The surface that this binder covered was a patch of short helical stretches and neighbouring loops, rich in valine, threonine and other uncharged side chains. It belonged to a phosphotransferase system EIIB component type 2/3 domain-containing protein from Schleiferilactobacillus. All structures and outcomes described here were computed predictions, and none was measured.

Target sequence: MAAIKRVLIVCGAGVVTSTIAIQRLQEEIDRRGLSRQIALSQGNFQDALADGATYDLVCSTTQMPASMPPMMTALPLVSTVGLDQFYTDFFSTLGFVSPS

Starting minibinder, 94 residues: SPVMEVVNMLRGIAETTLERIDRLGIGSERELQRVLSQLRAEFAEIYDQLEAQFRREGWDVDALRRAWDRTEQEVYDGVRRRVREVRRRRPHHN

Modelled complex:
Amino acid sequence: MAAIKRVLIVCGAGVVTSTIAIQRLQEEIDRRGLSRQIALSQGNFQDALADGATYDLVCSTTQMPASMPPMMTALPLVSTVGLDQFYTDFFSTLGFVSPS
Amino acid sequence: SPVMEVVNMLRGIAETTLERIDRLGIGSERELQRVLSQLRAEFAEIYDQLEAQFRREGWDVDALRRAWDRTEQEVYDGVRRRVREVRRRRPHHN
């Protein structure tokens, strides 16, 4: 059984943007048939500092000052600006490359 | 357009916020101010990143600012209206 990829979604001061980002990303994960292989968690900046290294990927709308295992901006999940490229990068970073 | 995508984002955040207000029964002035404070903090952080993105791409930052200011005000007004509606519905169990 393949190990589940764990992703932490971090948005700045608020819960609303994290909720939107998680919902949109989960919908795309579901659409690609990867729901059993990718688990999303919601957190804040402090969670990323404390536990970020335990995740396969951290997606954040906040600039992160310290290096962590793979990080991506989560802003496209909220704004939809550059969303297609975000998905391409997201899935390839986790090892799920789908030929176009 | 990127400006219209940003406007749609703000409207989506508003819809999510209104759903939370309804679900949690947010109707007090103190709760309202907490919601508005959280939105202002989130919006300021998002705006800074979007402005930087627009400058990097050479997109119209002035158009972004104008659309943002109008839409942000619409969001706050909508939140205030919804909290007043919830408050009206709850005090008497009618």

The binder met the target with two helices and a loop. Helix 1 ran past target Val78 to Val81 and on to Val16, Thr17 and Ile20. Helix 2 lay against target Gly14, Thr17, Thr61 and Leu75, while binder Trp59, in the loop, rested on target Val81. Each design carried one or two substitutions in the best binder so far, called the parent.

The first design was Thr16Lys/Gln53Trp. Binder Thr16, on helix 1, lay against target Val16, and Gln53, on helix 2, only grazed target Leu75 and Val81. The result was predicted to be about as tight a binder as the parent, which was kept. Lys16 reached target Val16 and Ile20, and Trp53 covered target Thr73, Pro76 and Val81. Touching more of the target did not in itself make a better design.

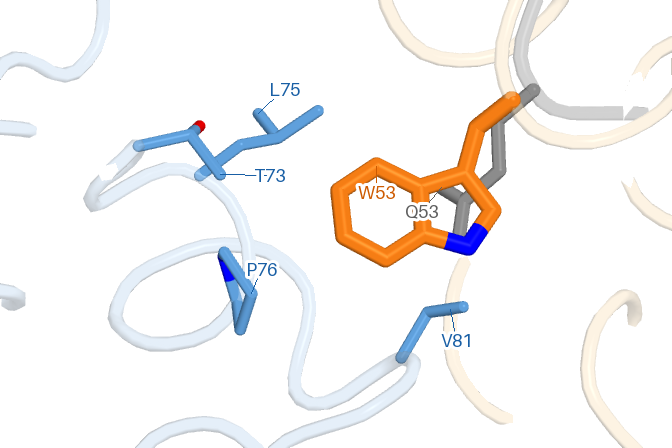
Gln53Trp, with the old side chain in gray, the new one in orange, and target Thr73, Leu75, Pro76 and Val81 in blue. Each close-up shows one of several predicted models, with close polar atoms joined by dashes; a bond that most other predictions lack is treated as absent in the text.

Ile13Leu/Glu42Trp changed both helices around target Thr17. Binder Ile13 sat against target Val16, Thr17 and Ile20, while Glu42 touched target Gly14 and hydrogen-bonded to the side chain and backbone of Thr17. This variant was modelled as binding less tightly than the parent. It had no reliable placement on the target. A bulky indole may have crowded the site, but the two substitutions could not be judged separately.

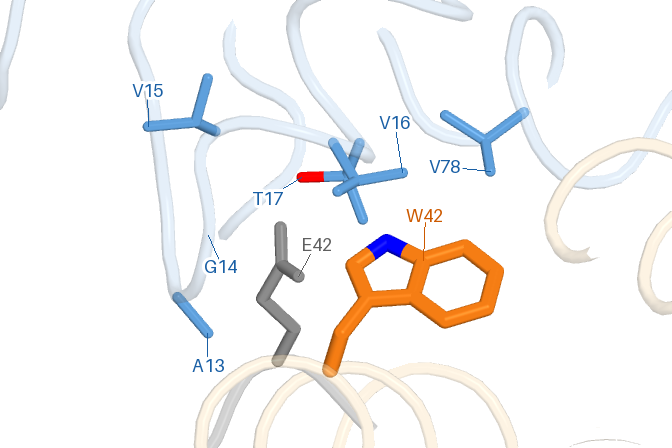
Glu42Trp beside target Ala13, Gly14, Val15, Val16, Thr17 and Val78.

Gln49Thr shortened a helix 2 residue that leaned on target Thr61 and hydrogen-bonded to its backbone. In the prediction it came out behind the parent, and its binding mode was uncertain. Threonine can also donate a hydrogen bond, but it was probably too short to reach the same partner.

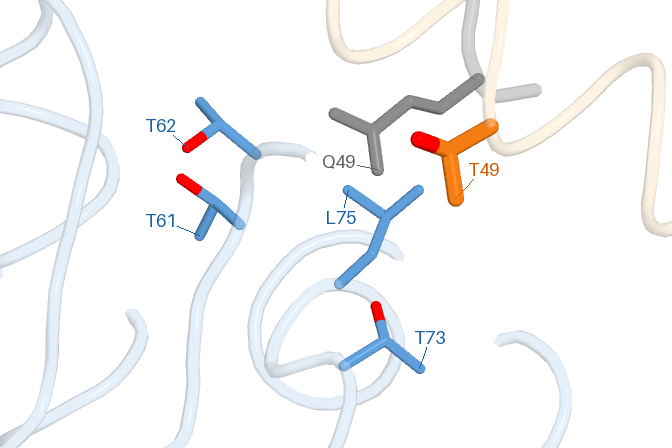
Gln49Thr with target Thr61, Thr62, Thr73 and Leu75.

Ile13Thr placed a hydroxyl where the binder's isoleucine met target Val16, Thr17 and Ile20. With this substitution, binding was expected to weaken. No dependable complex emerged. Since threonine kept the branched shape but was smaller and more polar, lost hydrophobic contact was a plausible cause.

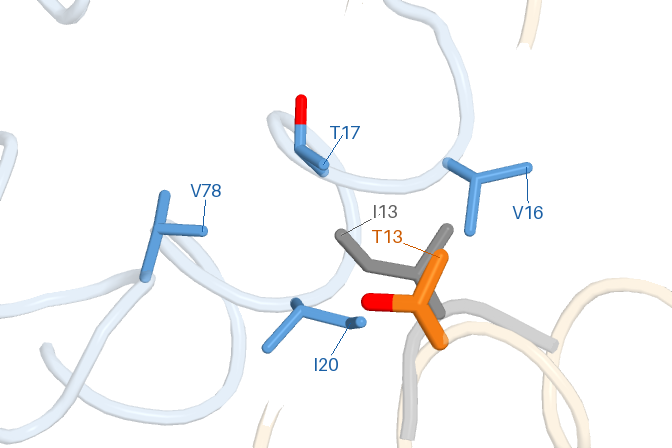
Ile13Thr with target Val16, Thr17, Ile20 and Val78.

Ile46Phe enlarged a helix 2 residue that only brushed target Thr17 and Leu75. Predicted affinity improved, and this design became the parent. The ring lay among target Thr17, Thr61, Leu75 and Val78, apparently filling space that isoleucine had left open. Binder Gln49 also gained contact with target Leu75, although Ile13 lost target Ile20 and Glu42 lost its bond to the backbone of target Thr17.

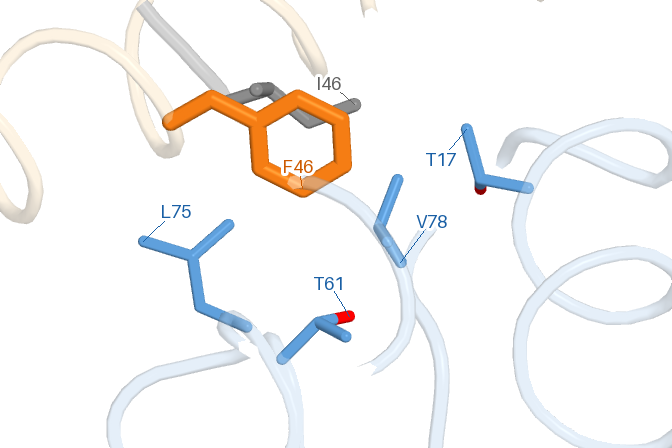
Ile46Phe among target Thr17, Thr61, Leu75 and Val78.

Next came Gln38Asp/Glu42Tyr, both on helix 2. Binder Gln38 had no consistent partner, whereas Glu42 still touched and hydrogen-bonded to target Thr17. The result was predicted to be a far looser binder than the parent, with no trustworthy bound arrangement. As with tryptophan, an aromatic ring at position 42 may have lacked room, though aspartate, a poor helix former, could also have contributed.

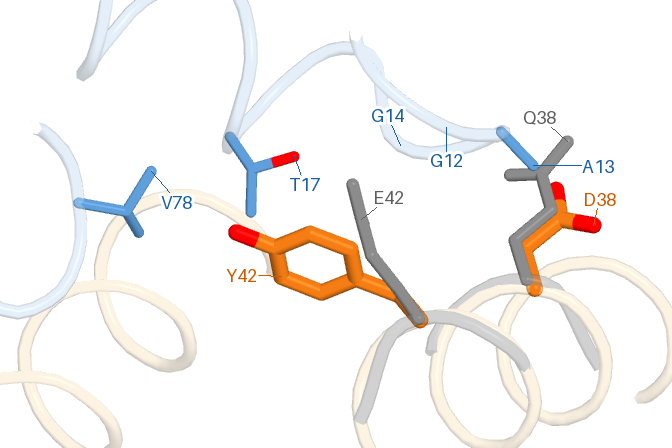
Gln38Asp/Glu42Tyr laid onto the parent's pose, with target Gly12, Ala13, Gly14, Thr17 and Val78.

Glu5Lys/Gly12Glu rearranged the charges on helix 1. Binder Glu5 hydrogen-bonded to target Thr80 and rested on Val81, while binder Gly12 made no lasting contact. This variant was computed to bind far more tightly than the parent, and both substitutions were carried forward. Glu12 lay against target Ile20 and formed a salt bridge with target Arg24. Lys5 kept the Val81 contact without the hydrogen bond, and Phe46 lost target Val78. The new charge pair was the likeliest explanation, although this design alone could not divide the credit.

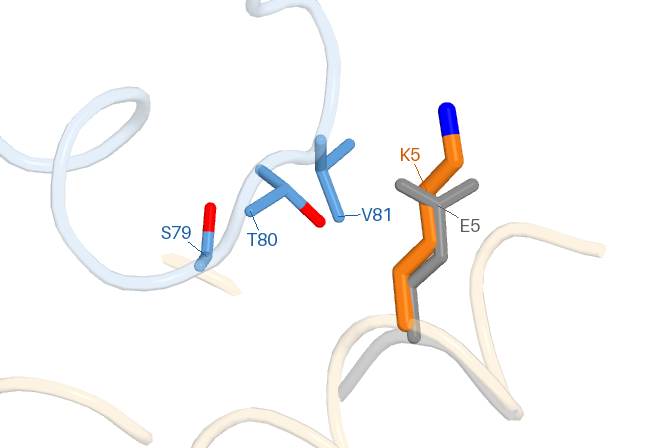
Glu5Lys beside target Ser79, Thr80 and Val81.

Lys5Trp put a large ring where the binder's lysine rested on target Val81. It came out far behind the parent in the prediction and could not be placed with confidence. A rigid indole may have fitted poorly against this target loop, where a flexible chain could adapt.

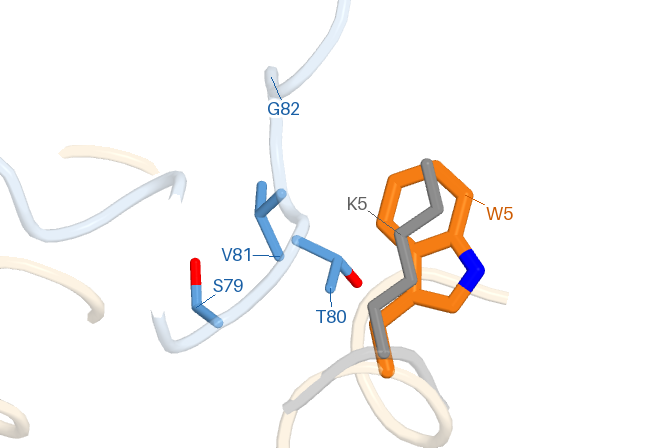
Lys5Trp beside target Ser79, Thr80, Val81 and Gly82.

Gln49Gly removed the side chain that bonded to the backbone of target Thr61 and leaned on Leu75. Binding was expected to weaken greatly. Gly49 scarcely reached Leu75, and the hydrogen bond was gone, although Phe46 regained target Val78. Losing both of glutamine's interactions probably mattered, and glycine may also have loosened helix 2.

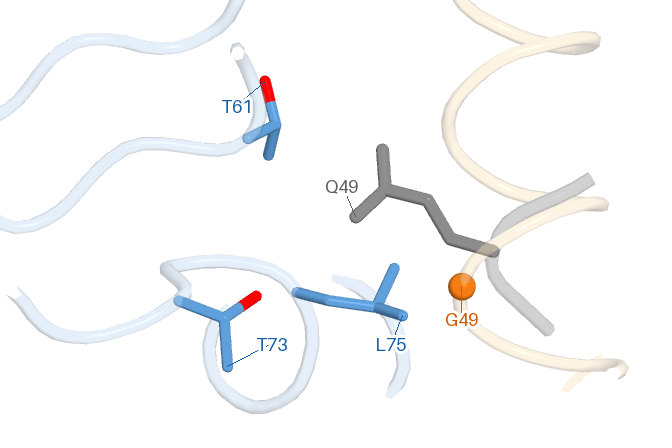
Gln49Gly with target Thr61, Thr73 and Leu75.

Glu12Phe replaced the acid that lay on target Ile20 and paired with Arg24. Predicted affinity was severely compromised. Phe12 still touched Ile20 but could form no salt bridge, which suggested that the charge of Glu12 supplied something that nonpolar contact could not.

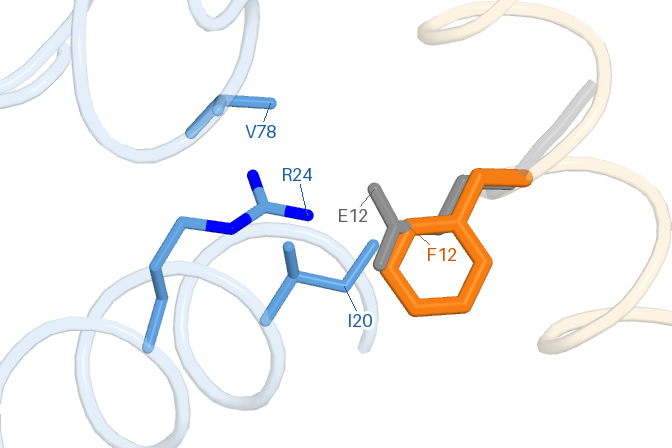
Glu12Phe with target Ile20, Arg24 and Val78.

The following design, Lys5Met, took the charge off the residue that touched target Val81. It was modelled as roughly as tight a binder as the parent, and lysine stayed. Methionine made the same contact, so a slender, flexible chain appeared sufficient here, with no need for a positive charge.

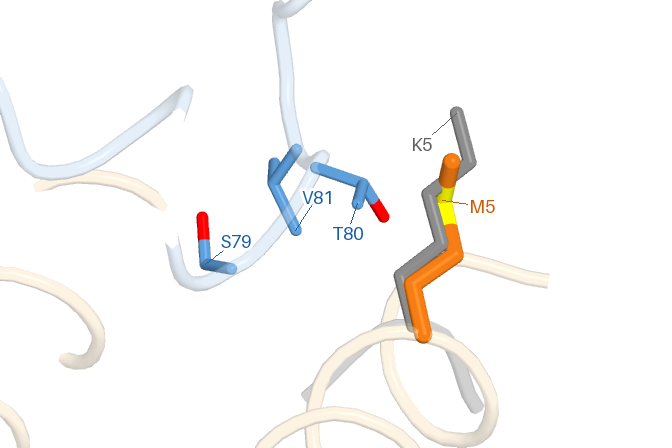
Lys5Met beside target Ser79, Thr80 and Val81.

Phe46Thr exchanged the ring lying against target Thr17 and Leu75 for a small polar side chain. This variant was predicted to bind less tightly than the parent. Thr46 made only glancing contact with Leu75. Like the original isoleucine, it seemed too short to fill the space between helix 2 and the target.

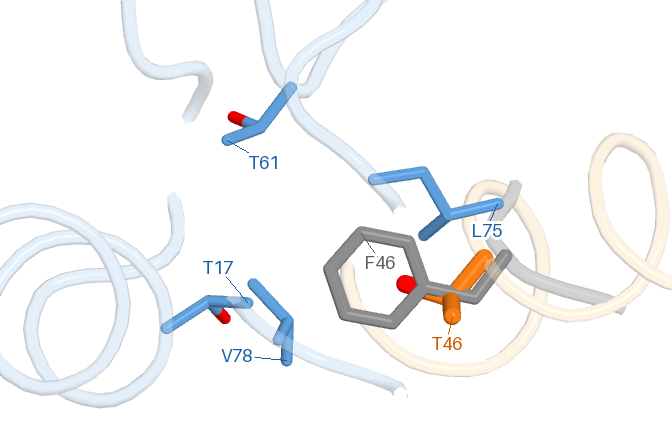
Phe46Thr among target Thr17, Thr61, Leu75 and Val78.

Pro2Ile/Glu12Tyr altered a binder proline that skimmed target Val81, along with the glutamate that engaged target Ile20 and Arg24. The calculation put it far behind the parent. Ile2 settled onto Val81 and Tyr12 kept Ile20, but the salt bridge disappeared. That loss was the probable cause, given the result with Phe12, although the effect of Ile2 was not isolated.

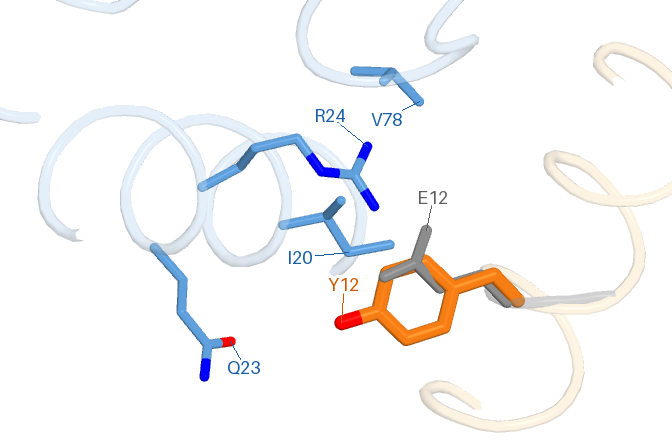
Glu12Tyr with target Ile20, Gln23, Arg24 and Val78.

Met9Val changed the helix 1 residue that lay across target Val78 and Ser79. With valine there, binding was expected to weaken sharply, and no clear binding mode was found. Valine was also hydrophobic, but its short, branched side chain probably lacked methionine's reach and suited the helix less well.

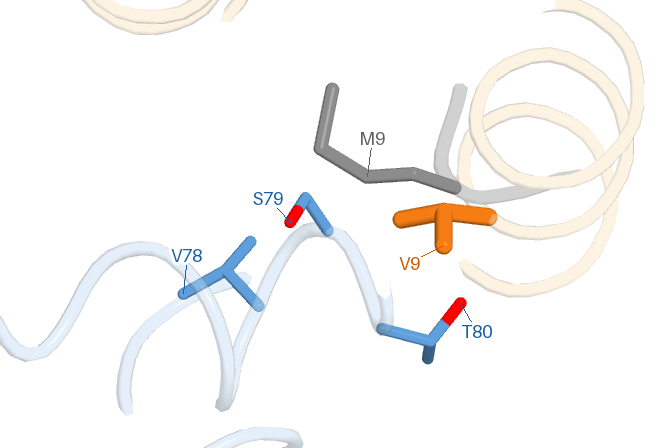
Met9Val beside target Val78, Ser79 and Thr80.

Leu50Phe enlarged a helix 2 residue that rested on target Leu75. Predicted affinity was reduced. Yet Phe50 kept Leu75 and added target Ser79, and binder Lys5 gained a hydrogen bond to the backbone of target Thr80. The contacts did not explain this outcome.

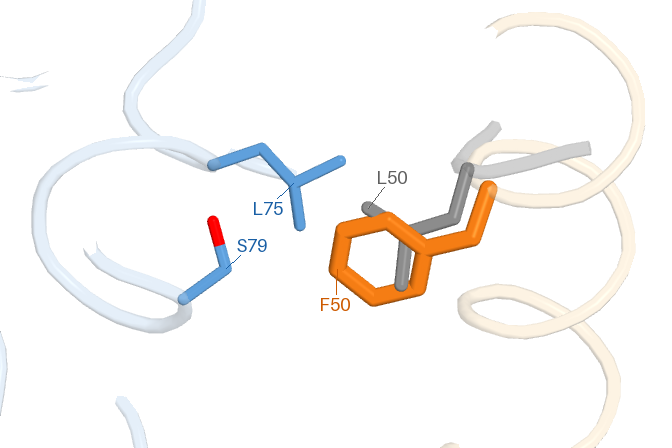
Leu50Phe with target Leu75 and Ser79.

Glu42Ser was evaluated next, shortening the residue that touched and hydrogen-bonded to target Thr17. The result was computed to be about as tight a binder as the parent, so glutamate remained. Ser42 only grazed target Ala13 and Gly14. Binder Phe46 regained target Val78, while binder Glu45 lost its contact with target Thr62. The bond to Thr17 thus seemed dispensable, and the earlier aromatic residues at position 42 were more likely hindered by their bulk.

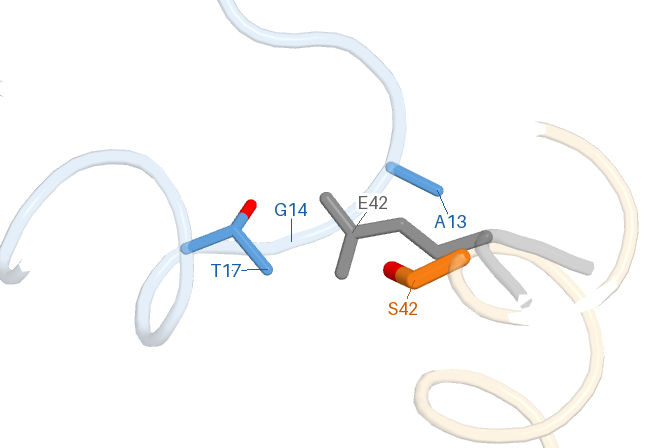
Glu42Ser beside target Ala13, Gly14 and Thr17.

Val6Leu/Gln49Leu introduced a leucine on each helix. Binder Val6 lightly touched target Ser79 and Val81, and Gln49 engaged target Leu75 and the backbone of Thr61. This variant was predicted to bind far less tightly than the parent. Leu6 sat more fully on Ser79 and Val81, Lys5 bonded to the backbone of target Thr80, and Phe46 reached target Val78. Leu49, however, made no hydrogen bond and hardly met Thr61 or Leu75. The other substitutions at position 49 pointed to this loss as the cause, without excluding a cost from Leu6.

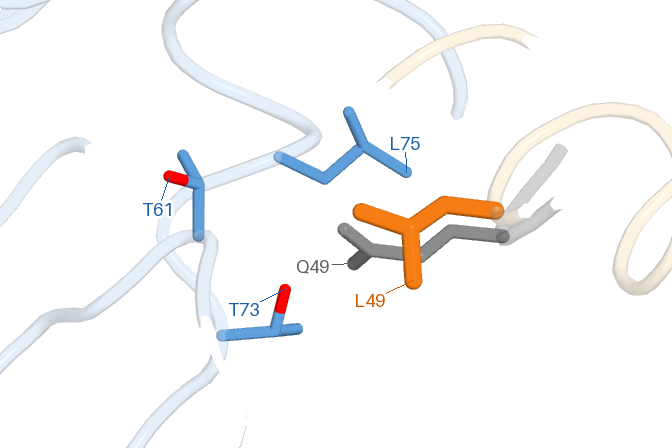
Gln49Leu with target Thr61, Thr73 and Leu75.

Thr16Gly removed the helix 1 side chain that lay against target Val16. With this substitution, binding was expected to strengthen, and the design became the parent. Gly16 only brushed the valine, so the contacts offered no direct explanation. Removing a branched side chain may have let the helix sit more comfortably against the target.

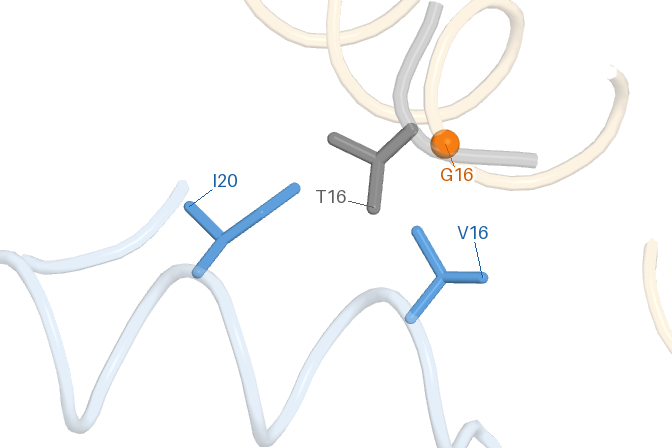
Thr16Gly with target Val16 and Ile20.

The best design overall was therefore Glu5Lys/Gly12Glu/Thr16Gly/Ile46Phe. It was predicted to bind far better than the starting design, and its interface was modelled with confidence.

Final sequence: SPVMKVVNMLREIAEGTLERIDRLGIGSERELQRVLSQLRAEFAEFYDQLEAQFRREGWDVDALRRAWDRTEQEVYDGVRRRVREVRRRRPHHN

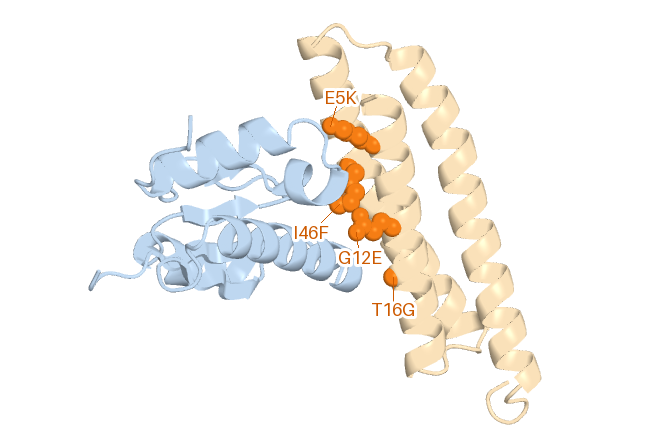
The whole final complex, with the target in pale blue, the binder in pale orange, and side chains that differ from the start as orange spheres.

Taken together, the predictions favored a largely nonpolar interface with one key polar contact from each binder helix. On helix 1, they favored glutamate at position 12 to pair with target Arg24, and a long methionine at position 9 over target Val78 and Ser79. Position 5 accepted a flexible lysine or methionine against target Val81, which binder Trp59 also covered, and glycine was preferred to threonine at position 16. On helix 2, they favored phenylalanine at position 46 among target Thr17, Thr61 and Leu75, glutamine at position 49 to reach the Thr61 backbone, and leucine at position 50 on Leu75. Position 42 tolerated either glutamate or serine.

The predictions argued against aromatic residues at binder positions 5, 12 and 50, and probably at 42, where they appeared only alongside other substitutions. They also disfavored valine at position 9, threonine at 13 or 46, and every replacement tried for Gln49. Side chains whose reach and polarity matched their partners appeared to count for more than the sheer extent of contact.